Sequence changes in a minibinder against a Tripterygium wilfordii protein

The target was a putative beta-1,3-N-acetylglucosaminyltransferase family protein from Tripterygium wilfordii, possibly a single domain of it. Its site comprised a beta strand available for pairing, the neighbouring sheet surface and the flanking loops.

Target sequence: MASTLKLVCALFLLCLIEKGYCHCESGEFTIAQAKTGAVVSSRPEFRVTISNKCSCTQLHVTLSCDGFQSVKPVGGLTKTGSSCLVNNGQPIYAQNTFTFTYAWDAAFPFKPLSSSVACS

Starting binder, 69 residues: QNHHHDEQVIIVVSASSAEKAIRDIRDGLEMYEDYIRNNDPLVIIYVMMPGGSREDYEEVAREARKMLQ

A model of the two together, with the target as the first chain:
Amino acid sequence: MASTLKLVCALFLLCLIEKGYCHCESGEFTIAQAKTGAVVSSRPEFRVTISNKCSCTQLHVTLSCDGFQSVKPVGGLTKTGSSCLVNNGQPIYAQNTFTFTYAWDAAFPFKPLSSSVACS
Amino acid sequence: QNHHHDEQVIIVVSASSAEKAIRDIRDGLEMYEDYIRNNDPLVIIYVMMPGGSREDYEEVAREARKMLQ
Repeated sequence: MASTLKLVCALFLLCLIEKGYCHCESGEFTIAQAKTGAVVSSRPEFRVTISNKCSCTQLHVTLSCDGFQSVKPVGGLTKTGSSCLVNNGQPIYAQNTFTFTYAWDAAFPFKPLSSSVACS
Repeated sequence: QNHHHDEQVIIVVSASSAEKAIRDIRDGLEMYEDYIRNNDPLVIIYVMMPGGSREDYEEVAREARKMLQ
């Protein structure tokens, strides 16, 4: 009984030390979208919310946007070929979001492509 | 299921584990809880887990279906 409790405490402390760093290496965020209910040039408008699910800041967030189209200007996306840089590469802080809208005939399924992680 | 054809919620999750993906899906569905209740949209979920096994993807899919039922 007492030996088992000491072992559990030791393993718990080791886990805390190992988890003392931020772990965002896999581009941990979500991209959610739905119609806003507005119509722009006869096309439905969509709101896209990008949420940083990482405990660290993510910089230079880039989405795959090959074939993406919008009849309205999209603030906060910089398209370079088939890639779209979010918010001019400015940070999305931990647990925060970045939101933009676009209008087209169908929702575009943006996919995360890359980001830089700043855990300091 | 009889979803409102013109209404969609699309959630793309990128996560390092099945547990995190499941949590992130739940968070996304909660973000749109009122919209989903009011519009009965088609809910589309894309999951990316770099290095994830088939078993990981199957677990996430199974848990996500429970959330939508």

All structures and effects on binding were computed, not measured. Initially, I10, V12 and S14 in the binder's first strand formed backbone hydrogen bonds with target Q33, I31 and F29. The binder's first helix lay across the sheet, and its second strand reached target P112. Each design was made from the best one so far, called the parent.

1. Upon changing I to F at position 11, V to M at position 12 and P to T at position 50, the complex was predicted to form far less readily. No reliable bound arrangement emerged. Larger side chains at 11 and 12 may have disturbed strand pairing around target I31, although losing the loop proline, which had no steady target contact, could have affected the fold.

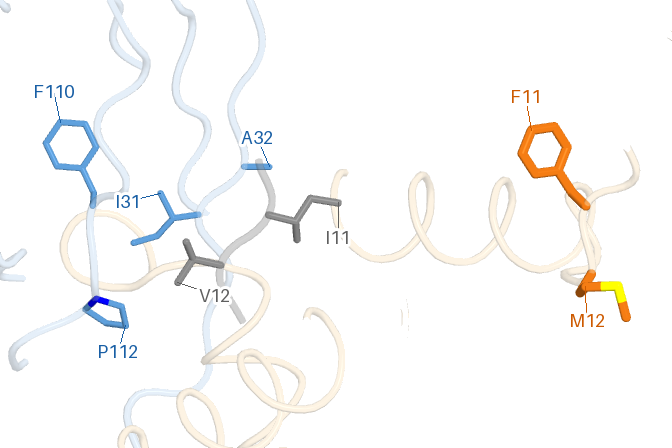
V to M at position 12 and I to F at position 11, overlaid on the parent's pose, with old side chains gray, new ones orange and target I31, A32, F110 and P112 blue. Dashes in these pictures mark polar contacts in a single prediction; only those that persist from model to model count as bonds in the text.

2. The design with Q to E at position 8, V to T at position 12 and Y to F at position 32 was predicted to bind about as well as the parent, which was retained. Binder T12 preserved the pairing with target I31, and position 8 stayed peripheral. In the helix, F32 still covered target A32 and A34, suggesting that the tyrosine hydroxyl was dispensable.

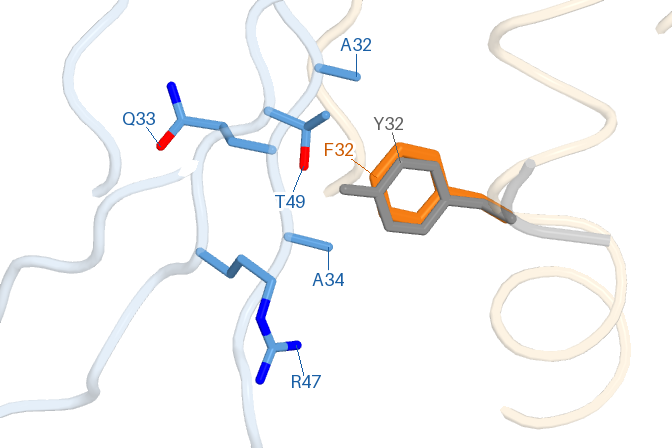
Y to F at position 32, with target A32, Q33 and A34.

3. After changing Q to E at position 8, K to R at position 20 and R to E at position 65, the binder was predicted to hold the target more tightly, and became the parent. In the first helix, K20 had only grazed target H23 and E28. R20 lay against both, formed a salt bridge with target E28 and hydrogen-bonded to the target K53 backbone. Its broad guanidinium group probably explained the gain, since contacts at the other positions were unchanged.

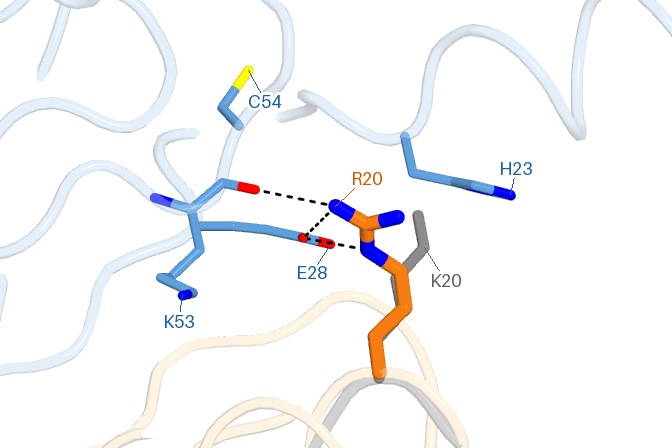
K to R at position 20, with target H23, E28 and K53.

4. Upon changing V to T at position 12 and S to L at position 14, the complex was predicted to form more readily, and both changes were kept. Binder L14 traded serine's hydrogen bond to target G27 for packing, remaining against target P112, which binder T12 now also touched. Strand pairing persisted. Because T12 had appeared in a neutral design, the added nonpolar bulk of leucine seemed the likelier cause.

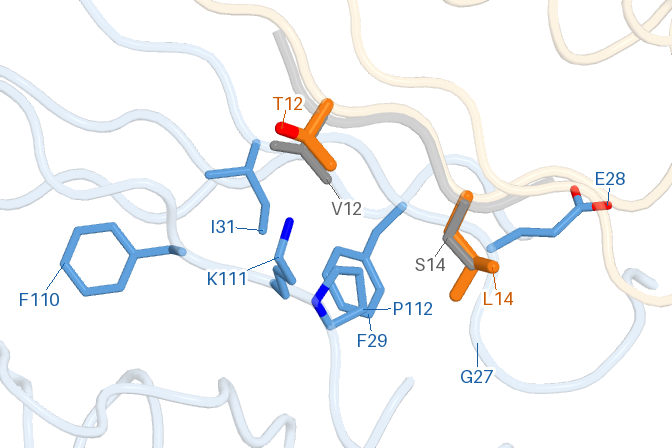
S to L at position 14 and V to T at position 12, with target G27, F29, I31 and P112.

5. The design with I to Q at position 10 and Y to D at position 32 was a far worse predicted binder than the parent. Binder Q10 kept its strand pairing and added a hydrogen bond to the target A107 backbone, but D32 scarcely reached target A32 and A34. Replacing a ring with a short, charged group over these alanines plausibly outweighed the new bond.

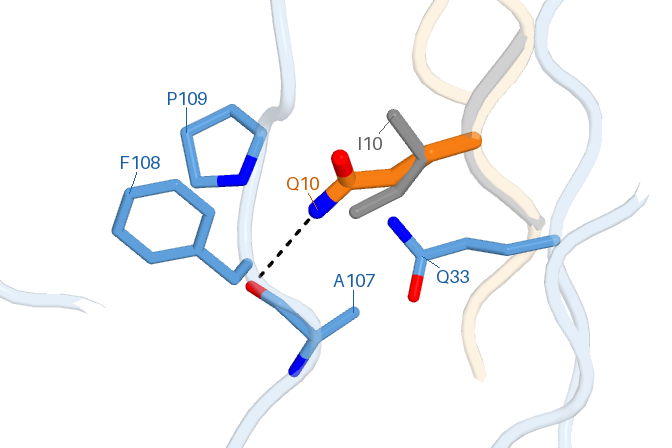
I to Q at position 10, with the parent overlaid on the new pose, beside target Q33 and A107.

6. After changing E to D at position 8 and I to L at position 10, the binder was predicted to hold the target more loosely than the parent did. Binder L10 gained contact with target A107 and P109, while contacts with target G27 and E25 disappeared at the strand's other end. D8 remained marginal. Leucine's weaker preference for strands may have contributed.

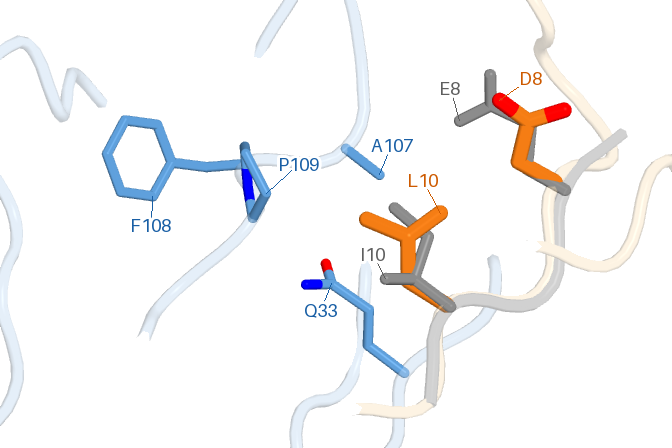
I to L at position 10 and E to D at position 8, with the parent overlaid on the new pose, beside target Q33, A107 and P109.

7. Upon changing G to V at position 28, the complex was predicted to form more readily, and this design became the parent. The glycine in the first helix had made no lasting contact, whereas valine rested on target T30. This isolated change probably filled a gap between helix and sheet, and it prevailed despite losses elsewhere, including the contact of binder M31 with target T49.

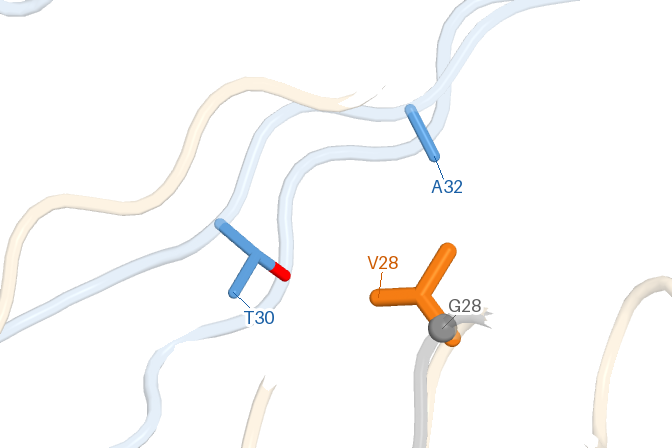
G to V at position 28, with the parent overlaid on the new pose, beside target T30 and A32.

8. The design with E to Y at position 7 and L to Q at position 14 was about as good a predicted binder as the parent, and was not adopted. The binder shifted, and Y7 found no stable partner. Q14 stayed against target P112 and hydrogen-bonded to the target G27 backbone, suggesting that a long polar side chain could stand in for leucine.

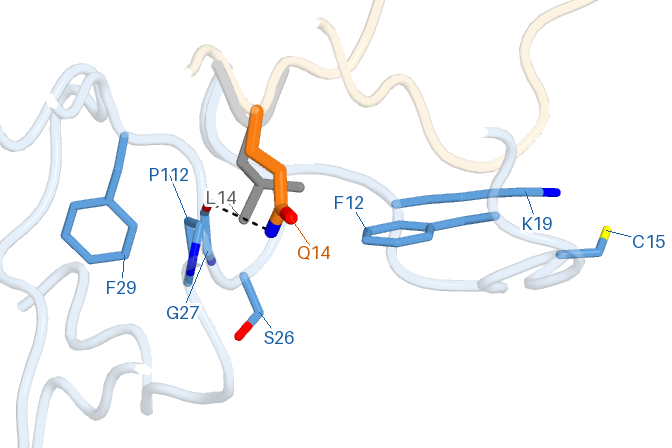
L to Q at position 14, with target G27, F29 and P112.

9. After changing T to I at position 12, Y to V at position 35 and M to Q at position 48, the binder was predicted to hold the target far more loosely. Binder I12 reproduced threonine's contacts. However, V35 in the helix lost target A34, and Q48 in the second strand lost target C15 and P112. Reduced nonpolar packing at either position could have caused the decline.

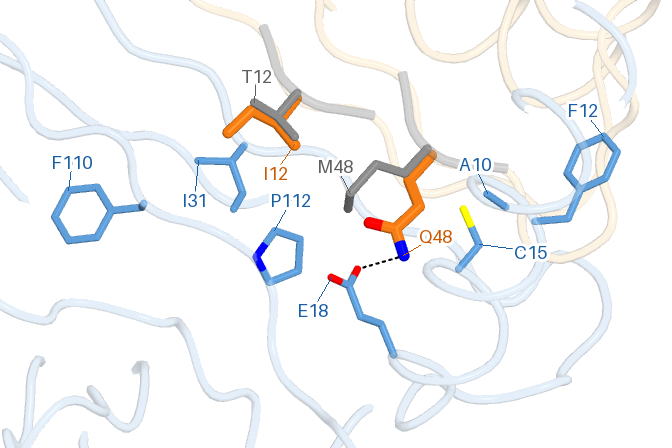
T to I at position 12 and M to Q at position 48, with target C15, I31 and P112.

10. Upon changing V to A at position 13, A to N at position 15 and I to E at position 44, the complex was predicted to form less readily. In the first strand, A13 and N15 largely gave up their packing against target T30 and E28, respectively. Position 44 had hardly engaged the target. The replacements also tend to suit strands less well, so both packing and folding may have suffered.

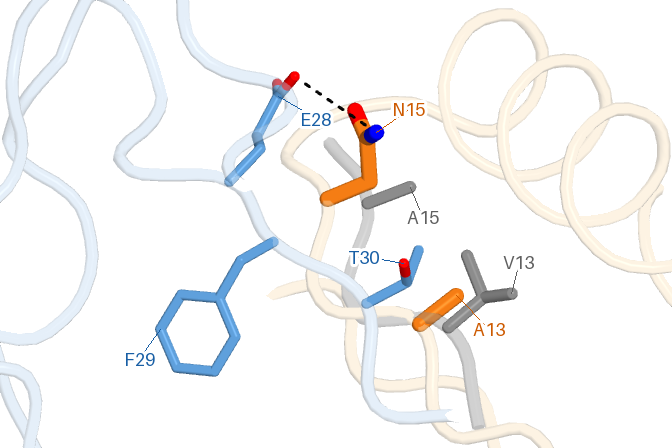
V to A at position 13 and A to N at position 15, with target E28, F29 and T30.

11. The design with L to S at position 14, Y to A at position 32 and L to E at position 42 was a far worse predicted binder than the parent. The binder moved, and S14 kept its backbone pairing but no longer packed against target F29 and P112. Position 42 had been peripheral. Alanine at 32 lost contact with target A32 and A34, which, as in design 5, suggested that the ring mattered.

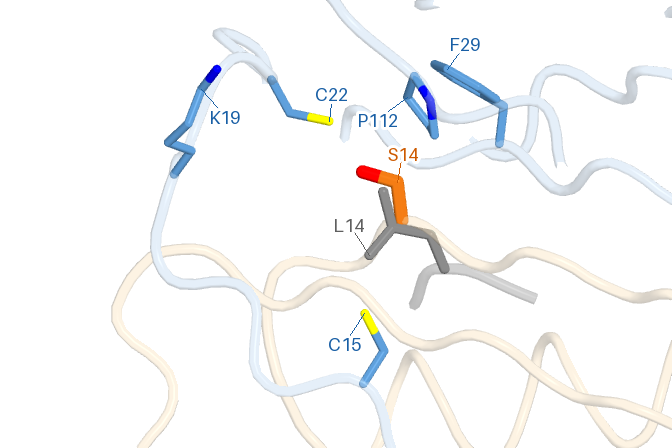
L to S at position 14, with target F29 and P112.

12. After changing E to D at position 8, I to L at position 10 and L to F at position 14, the binder was predicted to hold the target more loosely. Binder F14 retained strand pairing and contact with target P112, while binder D6 lost its hydrogen bond to target K35. The other changes had already fared worse in design 6, so phenylalanine could not be singled out.

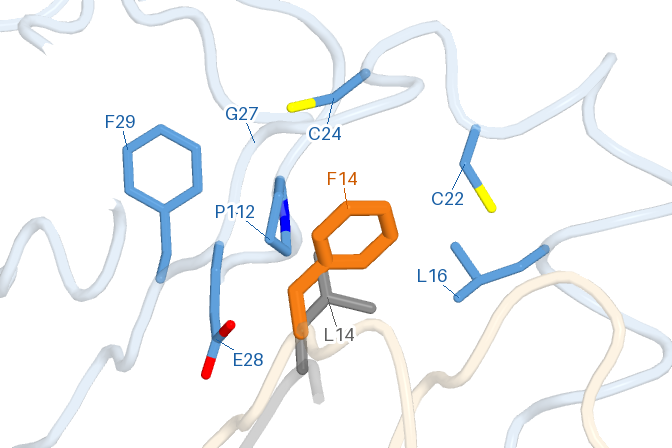
L to F at position 14, with target G27, F29 and P112.

13. Upon changing R to L at position 20 and A to V at position 61, the complex was predicted to form about as readily, and the parent stayed. Binder L20 lost arginine's polar bonds to target E28 and K53 but settled against target S26 and G27. In the second helix, V61 reached target L7. The new packing may have offset the lost bonds.

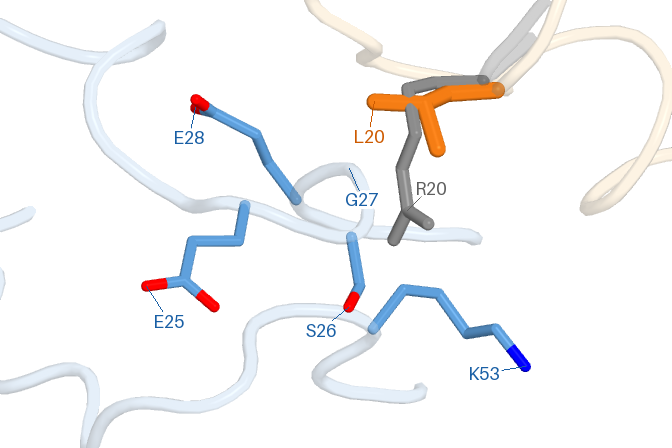
R to L at position 20, with target S26, G27, E28 and K53.

14. The design with D to Y at position 24, L to E at position 42 and I to R at position 45 was a better predicted binder than the parent, and replaced it. In the first helix, D24 had placed a negative charge near target E28. Y24 instead hydrogen-bonded to and lay against that glutamate, while still touching target T30 and K53. Relief of repulsion probably helped, although it was not tested alone. The binder also shifted, bringing V28 onto target A32, and its second strand lost contact with target L7 and V8 at position 45.

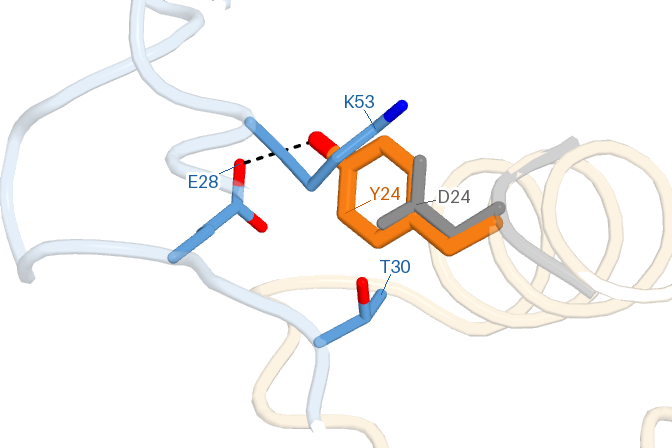
D to Y at position 24, with target E28, T30 and K53.

15. After changing I to P at position 10, L to I at position 14 and Y to F at position 32, the binder was predicted to hold the target far more loosely, and could not be placed with confidence. Proline was the likeliest cause, since it lacks an amide hydrogen and would be expected to disrupt pairing with target Q33. Binder F32 had been tolerated in design 2, while the effect of I14 remained unknown.

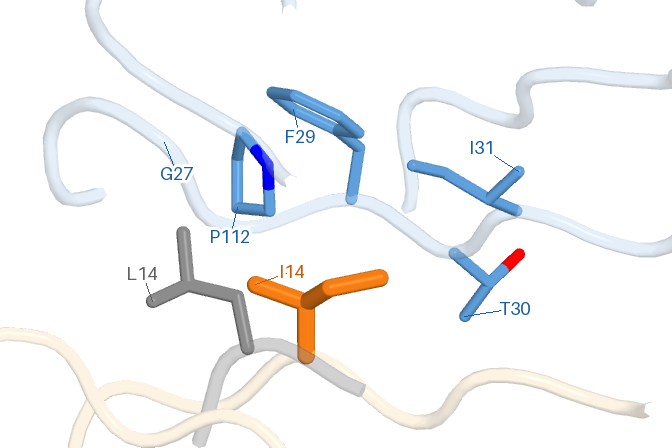
L to I at position 14, with target G27, F29 and P112.

16. Upon changing A to E at position 15, Y to Q at position 24 and D to W at position 27, the complex was predicted to form far less readily. Without a dependable structure, the causes could only be inferred. Binder W27 could not preserve aspartate's salt bridge to target K53, Q24 lacked the ring that had covered target E28 and T30, and E15 may have repelled target E28.

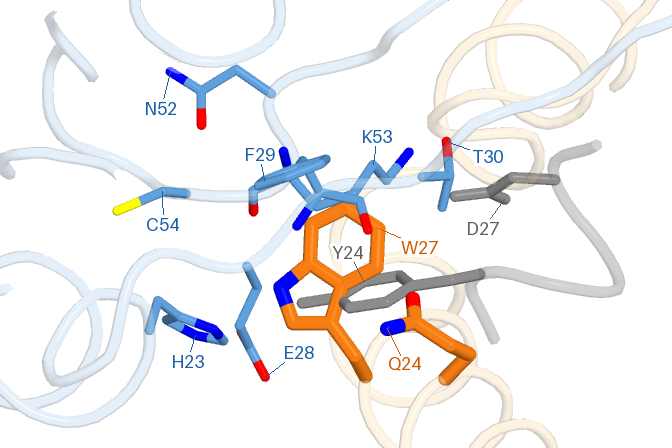
Y to Q at position 24 and D to W at position 27, overlaid on the parent's pose, with target E28, T30 and K53.

17. The design with A to Q at position 15, D to E at position 27 and Y to H at position 35 was a far worse predicted binder than the parent. Its placement was uncertain, leaving no contacts to explain the result. Binder E27 kept the charge but may have been too long to pair well with target K53, and H35 offered target A34 a smaller, more polar ring.

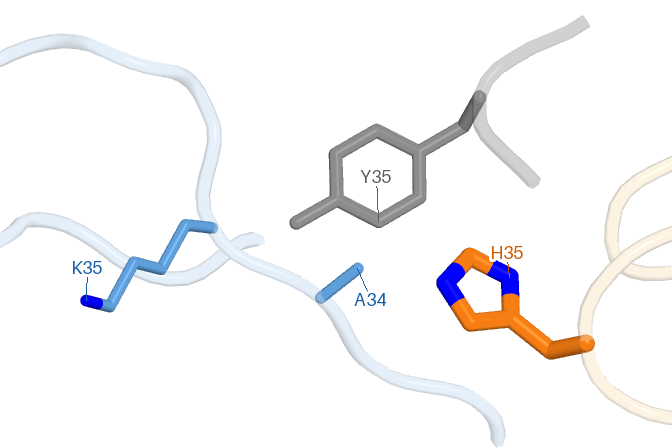
Y to H at position 35, overlaid on the parent's pose, with target A34 and K35.

Design 14 was the best overall, combining its own changes with those of designs 3, 4 and 7. It had a confidently modelled interface and was predicted to bind far better than the starting binder.

Final sequence: QNHHHDEEVIITVLASSAERAIRYIRDVLEMYEDYIRNNDPEVIRYVMMPGGSREDYEEVAREAEKMLQ

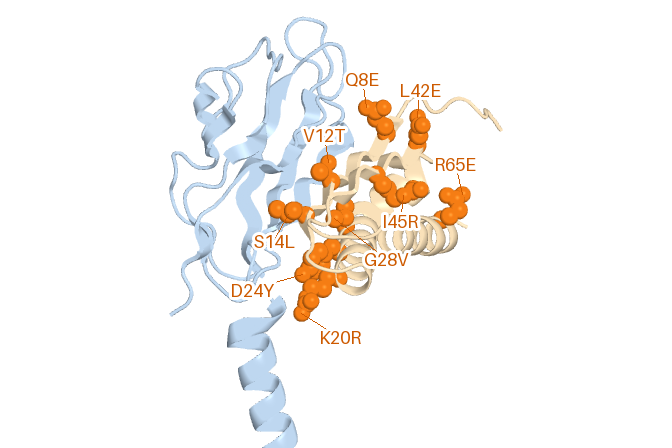
The final complex, with the target pale blue, the binder pale orange and side chains that differ from the start as orange spheres.

The predictions favored a binder strand paired through positions 10, 12 and 14 with target Q33, I31 and F29, flanked by hydrogen bonds from binder D6 and S16. They preferred isoleucine at 10, accepted valine or threonine at 12, and favored a side chain with the reach of leucine or glutamine at 14, beside target P112. In the second strand, binder Y46 and M48 supplied nonpolar surface to target P109 and P112.

Along the helix, the favored pattern was tyrosine at 24 beside target E28, aspartate at 27 opposite target K53, valine at 28 over target T30, and aromatic rings at 32 and 35 over target A32 and A34. Arginine at 20 complemented target E28, although a design with leucine did about as well. Only the valine at 28 was tested alone, so the other preferences were inferred from combined changes. The predictions disfavored designs that put proline in the pairing strand, placed acidic residues near target E28, enlarged binder A15, replaced binder D27, or gave up nonpolar packing at positions 13, 32, 35 and 48.